# A nanobody against an SCP-2 sterol transfer family protein

The target, a bacterial SCP-2 sterol transfer family protein: MGKYITNIDQLYKGISGMFGSADQVPEVKQKILNTGLVLELHYLNPEGKIVIDASSGEQIKVYTGEWPDSVNPKVKMEMDSDIAHLYWLGKVNFMMATLKKDIRTVGNLGEVLKLVPVLGPLFGLYINFLKNNGMGDLVV

The starting nanobody: QVQLVESGGGLVQPRGSLRLSCAASGFTIKYAMMSWYRQAPGKEREMVSTILVANGETNYSDSVKGRFTISRDNAKNTVYLHMNSLKPEDTAVYYCNARTDKGEPWGQGTQVTVSS

In silico complex, binder last:
């Protein structure tokens, strides 16, 4: 159990809500889609999995827990659920987290490095989703 | 084949300055995380500075913050470490490392010696 995330569904809802709001930042959404990346995120304490699938070129698909066999992630990242939460709050430096091994990558980190620089505008969407959906106590 | 080659090391007096270069081949630094590490005799290799080249974000170890600056030149496919206010404890072999979509190469190292 984490300090902030005590039930993995909190993280599932927050992250799905954030990406579900990506039409509010269409330039960022398009940059994400242009990567074509299919990324698996393995969270710990509490455990869970999310796949972000940008391979369609039209929609960013988010799968929580399970995904169809046709979805084939090429890169996997692992971190505590609290690290993921703090990242989307804008409180974690990705580069330092990677160097400290708070965020660990299996597969090609270089593909993820193409994505990270464009994600900043999503932090506000995550925060707003939490506030607007009864999860405002997680905004620390 | 991906490769990094450091240059610019040498002997320098205390409070002096040096610029190290790390030239990359076999990949573009544009999408890489490029780092400088150093290793003094009898000590473990330690991170000095890192740059996420795509957006220019940098990080520094506390021991060099304010004295060293990492920078990049995408046209020359090269990163630099500008070292100012050098101290004898900065004496080490300095290594360039990259994390890229084509691998994680290390350079051969370049010696920096700050006289005491």
């Amino acid at each position: 159990m984490g300090k902030y995330i005590t039930n993995i569904d909190q993280l599932y809802k927050g992250i799905s809500g954030m990406f579900g709001s990506a039409d509010q930042v269409p330039e960022v959404k398009q940059k994400i889609l242009n990567t074509g990346l299919v990324l698996e995120l393995h969270y710990l304490n509490p455990e869970g999995k999310i796949v972000i699938d940008a391979s369609s070129g039209e929609q960013i698909k988010v799968y929580t827990g399970e995904w169809p066999d046709s979805v084939n992630p090429k890169v996997k990242m692992e971190m505590d659920s609290d690290i993921a939460h703090l990242y989307w709050l804008g409180k974690v430096n990705f580069m330092m987290a990677t160097l400290k091994k708070d965020i660990r990558t299996v597969g090609n980190l270089g593909e993820v490095l193409k994505l990270v620089p464009v994600l900043g505008p999503l932090f506000g969407l995550y925060i707003n989703f939490l506030k607007n959906n009864g999860m405002g106590d997680l905004v620390v | 084949q991906v490769q990094l080659v450091e240059s610019g090391g040498g002997l320098v007096q205390p409070r002096g300055s040096l610029r190290l270069s790390c030239a990359a081949s076999g990949f573009t630094i544009k999408y890489a995380m490029m780092s400088w590490y150093r290793q003094a005799p009898g000590k473990e290799r330690e991170m000095v500075s890192t740059i996420l080249v795509a957006n220019g974000e940098t990080n520094y170890s506390d021991s060099v913050k304010g004295r060293f600056t990492i920078s990049r030149d995408n046209a020359k496919n090269t990163v630099y470490l500008h070292m100012n206010s050098l101290k004898p404890e900065d004496t080490a072999v300095y290594y360039c490392n990259a994390r890229t979509d084509k691998g994680e190469p290390w350079g051969q190292g370049t010696q920096v010696t700050v006289s005491s």

The site is mostly helical. The target's Met95, Met96, Leu99, Leu113 and Pro117 form a nonpolar surface, bordered by Asn93, the stretch from Asn108 to Gly110, and the charged Glu111 and Lys114. Residues are numbered sequentially along each chain, without an antibody numbering scheme.

In the starting binder, Met33 of CDR1 and Thr50 of CDR2 rest on the target's Met95 and Leu99, while binder Leu52 meets target Leu113. The binder's Glu57 hydrogen-bonds to target Asn93, and its Tyr31 and Asp101 both reach target Lys114. Every structure and binding effect described here is predicted by computation, and none is measured. Each mutant is made from the best design so far, called the working design, and compared with it.

## CDR1 beside the target's helices

As a result of Y31R+A32G, predicted affinity falls sharply. In the starting binder, Tyr31 lies against target Lys114 and Ala32 grazes target Leu113, but the mutant cannot be placed reliably. Arginine may be repelled by the lysine, and glycine may loosen the loop. Neither effect is isolated, and the pair is dropped.

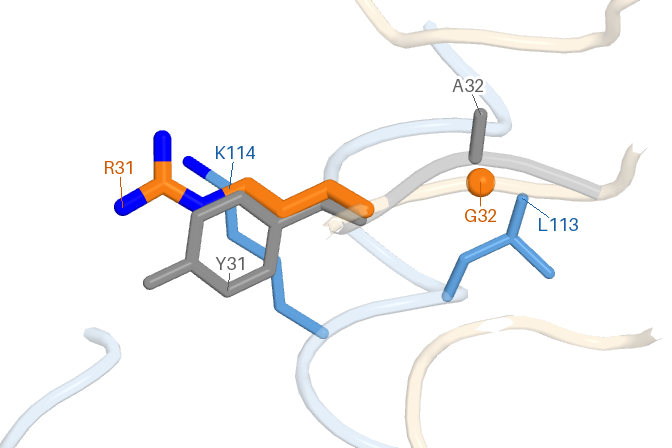
Y31R+A32G is laid onto the earlier pose near target Leu113 and Lys114, with old side chains gray, new ones orange and target residues blue. Throughout, dashed lines are the polar contacts of just the one model drawn; the discussion ignores those that don't recur across predictions.

S35V is a predicted gain for binding and enters the working design. Serine has no consistent contact with the target, whereas valine just reaches target Leu99. A small nonpolar group plausibly suits this leucine better than a hydroxyl does. So light a touch may not be the whole explanation, since binder Thr50 eases away from target Met95 and binder Arg99 loses its packing against target Leu109.

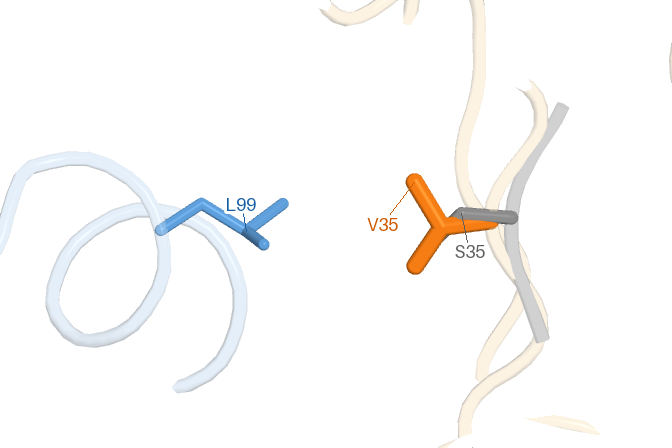
S35V is shown beside target Leu99.

The Y31H mutant is modelled as a worse binder than the working design, so tyrosine stays. Histidine gives up the contact with target Lys114 and only brushes target Leu113. In this setting, the smaller ring seems less able to cover the hydrocarbon stem of the lysine.

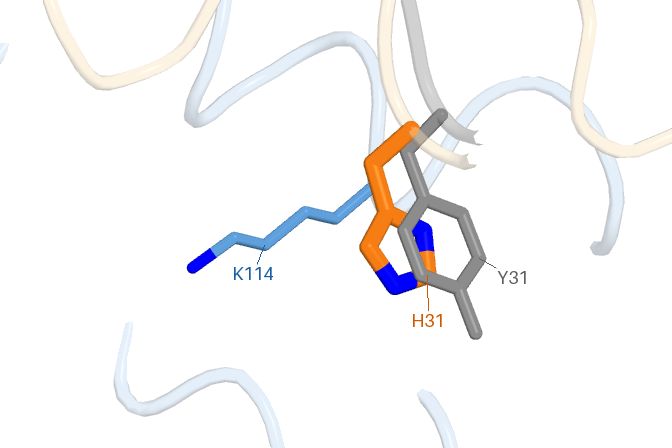
Y31H is shown with target Lys114.

## CDR3 near the target's Gly110

Computed scoring of Y31H+T100K places it far below the working design. Before the replacements, binder Tyr31 rests on target Lys114, and binder Thr100 lightly touches target Asn108 and Gly110. Afterward there is no dependable bound arrangement to inspect. Histidine alone costs less, which suggests that the lysine adds to the damage.

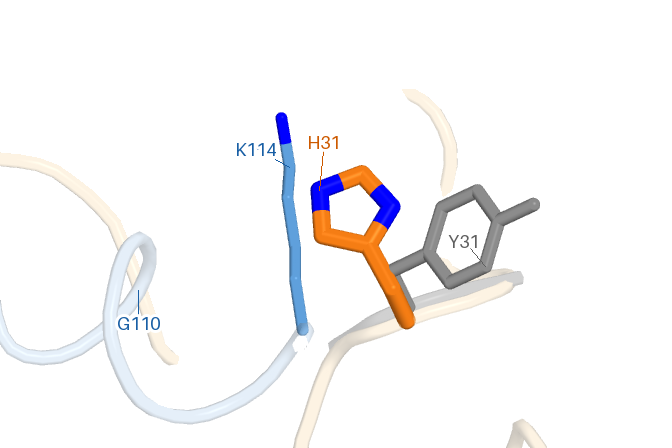
Y31H, from Y31H+T100K, is laid onto the earlier pose near target Gly110 and Lys114.

With T100K alone, predicted affinity also appears much lower than that of the working design. Again the model finds no convincing placement. Threonine's faint contacts hardly account for so large a loss, so the difficulty may lie in fitting a long, charged side chain into this version of the interface.

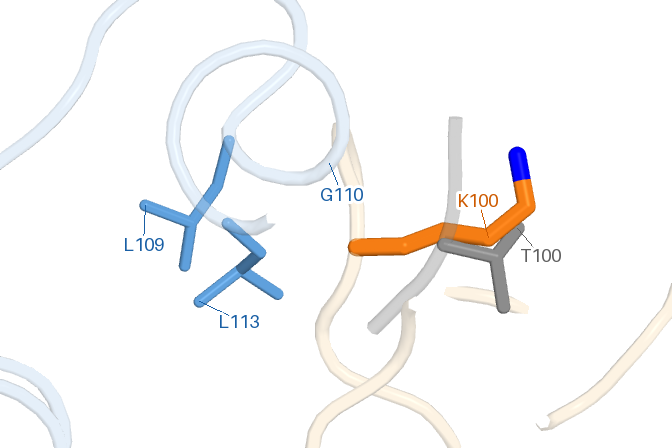
T100K is laid onto the earlier pose near target Leu109, Gly110 and Leu113.

With M33I+T100K, predicted affinity holds, and the working design is unchanged. Binder Ile33 keeps methionine's contacts with target Met95, Leu99 and Leu113 and adds Thr98. The backbone of binder Lys100 now hydrogen-bonds to the backbone of target Leu109 and Gly110. Elsewhere, binder Met47 moves from target Met96 to Leu99, binder Thr50 regains target Met95, and binder Leu52 loses target Pro117. Isoleucine thus offsets the cost of the lysine, perhaps by seating the binder so that the backbones can meet.

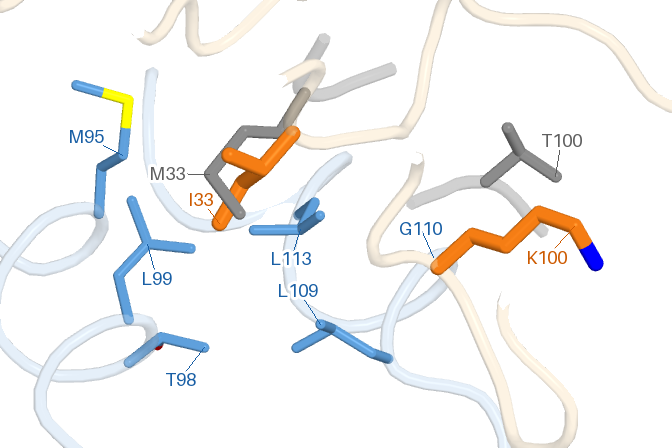
M33I+T100K is shown with target Met95, Thr98, Leu99, Leu109, Gly110 and Leu113.

## The nonpolar surface around the target's Met95

I51L+L52M is a predicted loss for binding and is set aside. Binder position 51 only grazes target Met95 with either residue, and Met52 reaches the same target residues as Leu52: Met95, Leu113 and Pro117. Binder Arg99 even recovers its contact with target Leu109. The contacts do not explain the loss, although holding a flexible methionine in place may carry a cost.

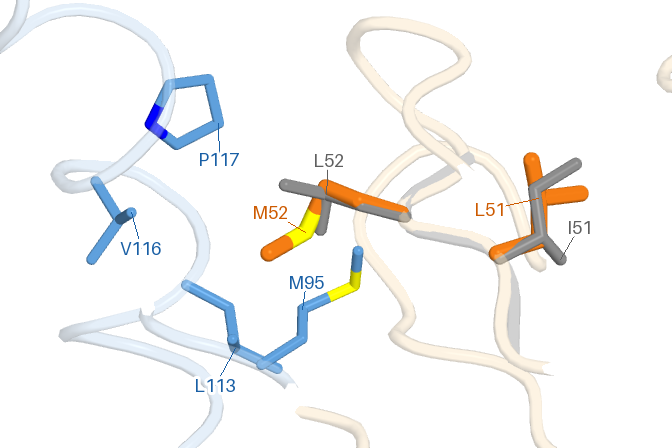
I51L+L52M is shown with target Met95, Leu113, Val116 and Pro117.

The M33I mutant is expected to bind about as well as the working design and is not adopted. Isoleucine again adds target Thr98 to methionine's contacts, while binder Thr50 gains target Met95 and binder Leu52 loses target Pro117. Binder Arg99 settles against target Leu99 but also approaches the like charge of target Lys101. These gains and costs plausibly cancel, leaving either aliphatic side chain acceptable.

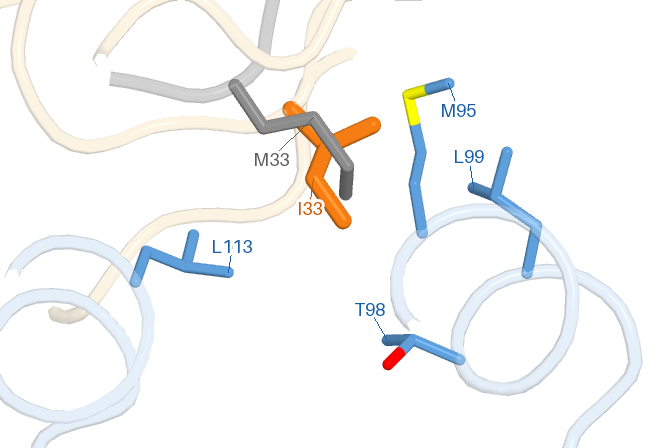
M33I is shown among target Met95, Thr98, Leu99 and Leu113.

## The polar rim and the neighboring core

Scoring of N59I+D101K puts its predicted binding below that of the working design. Binder Ile59 keeps asparagine's contact with target Met96 and adds Met95, but binder Met47 loses its own contact with Met96. Binder Asp101 has a salt bridge to target Lys114 and a backbone hydrogen bond to target Asn108. Lysine gives up both, lying against Asn108 and pairing with target Glu111 while close to the positive Lys114. That repulsion may outweigh the new pairing, though the two replacements are not separated.

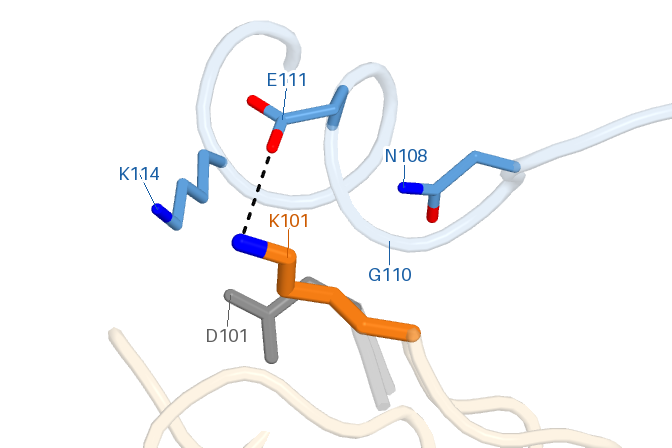
D101K, from N59I+D101K, is shown with target Asn108, Gly110, Glu111 and Lys114.

The T100Y mutant's computed affinity appears far lower than that of the working design. Threonine lightly touches target Asn108 and Gly110, but tyrosine keeps only the slight contact with Gly110, and the binder shifts on the target. The ring probably finds no pocket here and is accommodated at the expense of the wider fit.

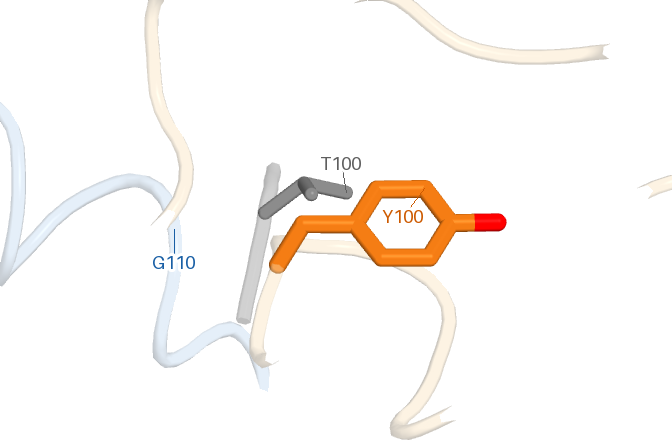
T100Y is shown beside target Gly110.

As a result of M33Y+L52P, predicted affinity drops steeply. The binder's Met33 and Leu52 together cover target Met95, Leu99, Leu113 and Pro117, and replacing both leaves no trustworthy model of the complex. Tyrosine may crowd this surface, while proline shortens the side chain and constrains the CDR2 backbone. Either or both could be responsible.

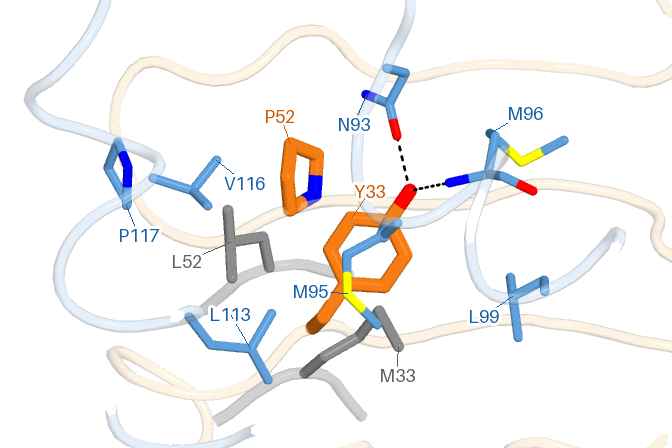
M33Y+L52P is laid onto the earlier pose by target residues including Met95, Leu99, Leu113 and Pro117.

D101T is binding-neutral in the prediction, and aspartate stays. Threonine loses the salt bridge to target Lys114 but keeps the backbone hydrogen bond to target Asn108 and rests against Gly110. Binder Arg99 also regains target Leu109. The salt bridge therefore seems replaceable, as exposed ion pairs often are, and its loss alone is unlikely to explain N59I+D101K.

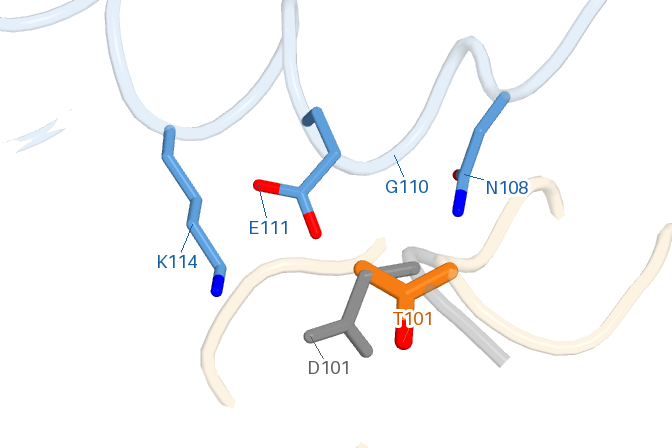
D101T is shown with target Asn108, Gly110, Glu111 and Lys114.

The Y31V mutant is predicted to be a worse binder than the working design. Tyrosine lies along target Lys114, whereas valine makes no lasting contact with the target. As with histidine alone, the loss accompanies separation from that lysine, suggesting that nonpolar character is of little use here without reach.

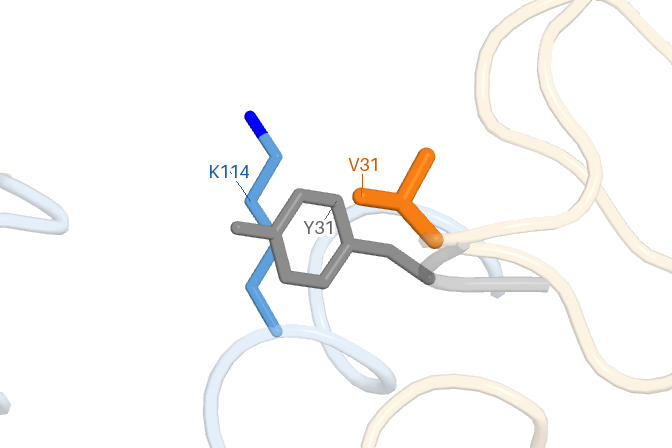
Y31V is shown near target Lys114.

## CDR2 and its flanking strands

Computed scoring of A54H+N59K places it far below the working design. Binder Ala54 originally skims target Pro117, and binder Asn59 lies against target Met96. The mutant has no reliable bound position, so the cause is uncertain. Histidine may be too bulky beside the proline, or lysine may bring an unpaired charge to the methionine surface.

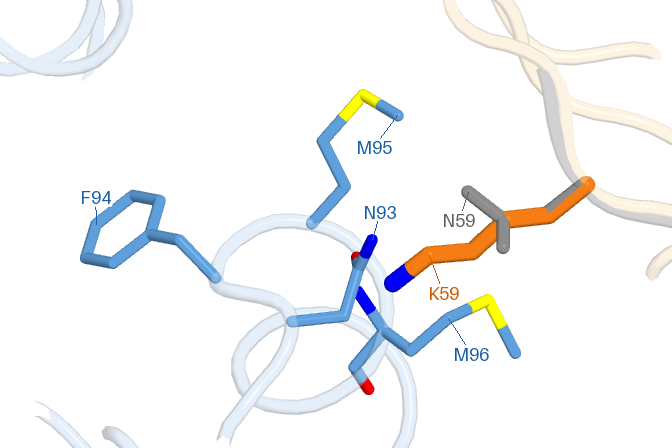
N59K, from A54H+N59K, is laid onto the earlier pose near target Asn93, Phe94, Met95 and Met96.

The I51L mutant's predicted affinity seems about the same as that of the working design, which keeps isoleucine. Both residues make only glancing contact with target Met95, and binder Arg99 again picks up target Leu109. This tolerance points to L52M as the likely source of the loss in I51L+L52M.

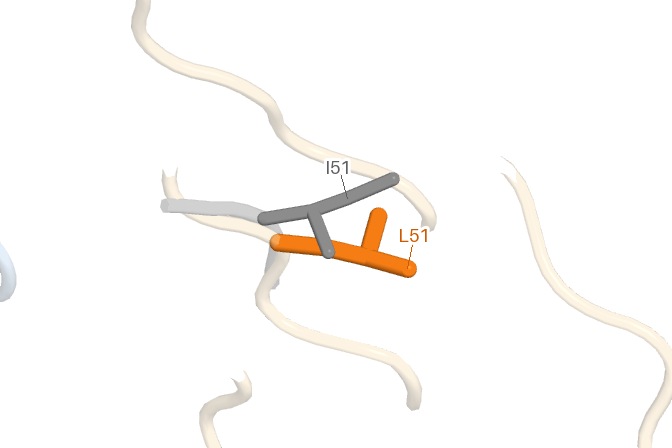
I51L is shown with no target residue close enough to be drawn.

As a result of Y31H+T50V, predicted affinity increases, and both replacements enter the working design. Binder Thr50 only grazes target Met95 and Leu99, whereas Val50 sits firmly against both. Binder His31 keeps tyrosine's contact with target Lys114, and binder Met33 gains target Thr98.

Because Y31H alone is a loss, the comparison credits T50V, at least in the presence of histidine. Valine has nearly the shape of threonine, with a methyl in place of the hydroxyl, so it can plausibly fill the same space without burying a polar group. Nothing here shows that histidine is preferable to tyrosine.

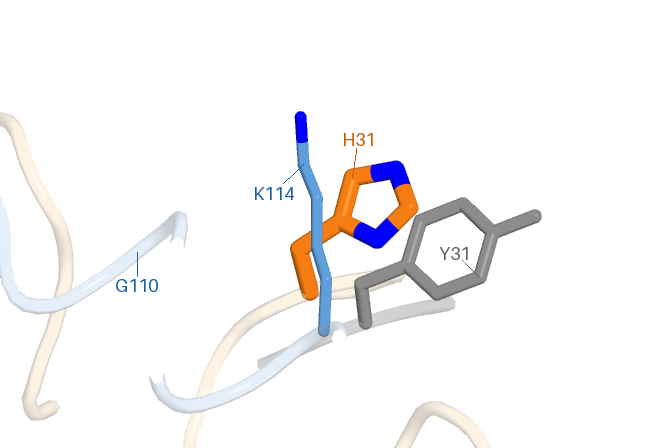
Y31H, from Y31H+T50V, is shown with target Gly110 and Lys114.

## The edges of CDR1 and CDR3

K30D+T100K is a predicted gain for binding, and both replacements are kept. Binder position 30 has no persistent target contact with either residue. Binder Thr100 only brushes target Leu109 and Gly110, whereas Lys100 forms backbone-to-backbone hydrogen bonds with them, as it does alongside Ile33.

These bonds do not use the lysine's charge, so its benefit may depend on how the loop is seated. Asp30 could also help from a distance by offsetting the added positive charge. The pair is not separated, and His31 and Val50 are now present too, so the contrast with T100K alone cannot be assigned to one residue.

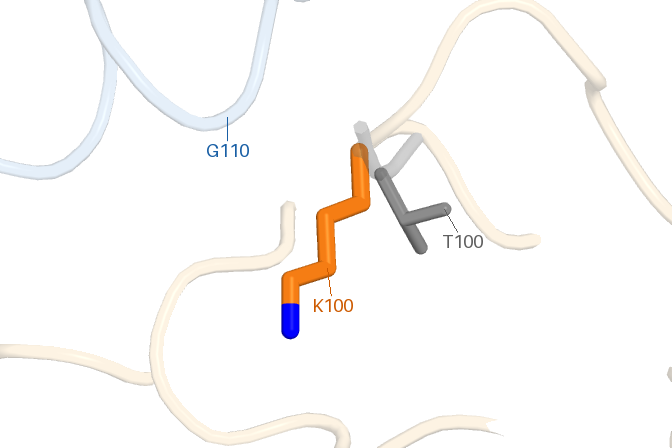
T100K, from K30D+T100K, is shown beside target Gly110.

## The interface as a whole

The best design carries K30D+Y31H+S35V+T50V+T100K. It is predicted to bind far better than the starting nanobody, and its interface is modelled with confidence.

Its sequence: QVQLVESGGGLVQPRGSLRLSCAASGFTIDHAMMVWYRQAPGKEREMVSVILVANGETNYSDSVKGRFTISRDNAKNTVYLHMNSLKPEDTAVYYCNARKDKGEPWGQGTQVTVSS

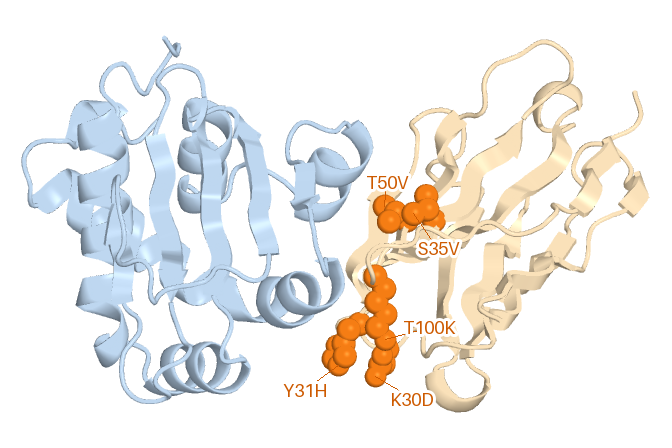
The whole complex is shown with the target pale blue, the binder pale orange and the side chains that differ from the start as orange spheres.

The predictions favor a binder that covers the target's Met95, Leu99 and Leu113 with aliphatic side chains of modest size: methionine or isoleucine at 33, valine at 35 and 50, and leucine at 52. Around this core, binder Met47 and Asn59 meet target Met96, binder Asn55 meets target Pro117, and binder Glu57 hydrogen-bonds to target Asn93, though their separate contributions are untested.

At the rim, the predictions favor a ring at binder position 31 that reaches target Lys114, and backbone pairing between position 100 and target Leu109 and Gly110. Histidine at 31 and lysine at 100 supply these only alongside suitable replacements elsewhere. Binder position 101 accepts aspartate or threonine.

The predictions disfavor valine at 31, tyrosine at 100 and probably methionine at 52. They also argue against the pairs Y31R+A32G, M33Y+L52P, A54H+N59K and N59I+D101K, which bring positive charge, bulk or altered backbone freedom to a site that seems to reward close nonpolar fit.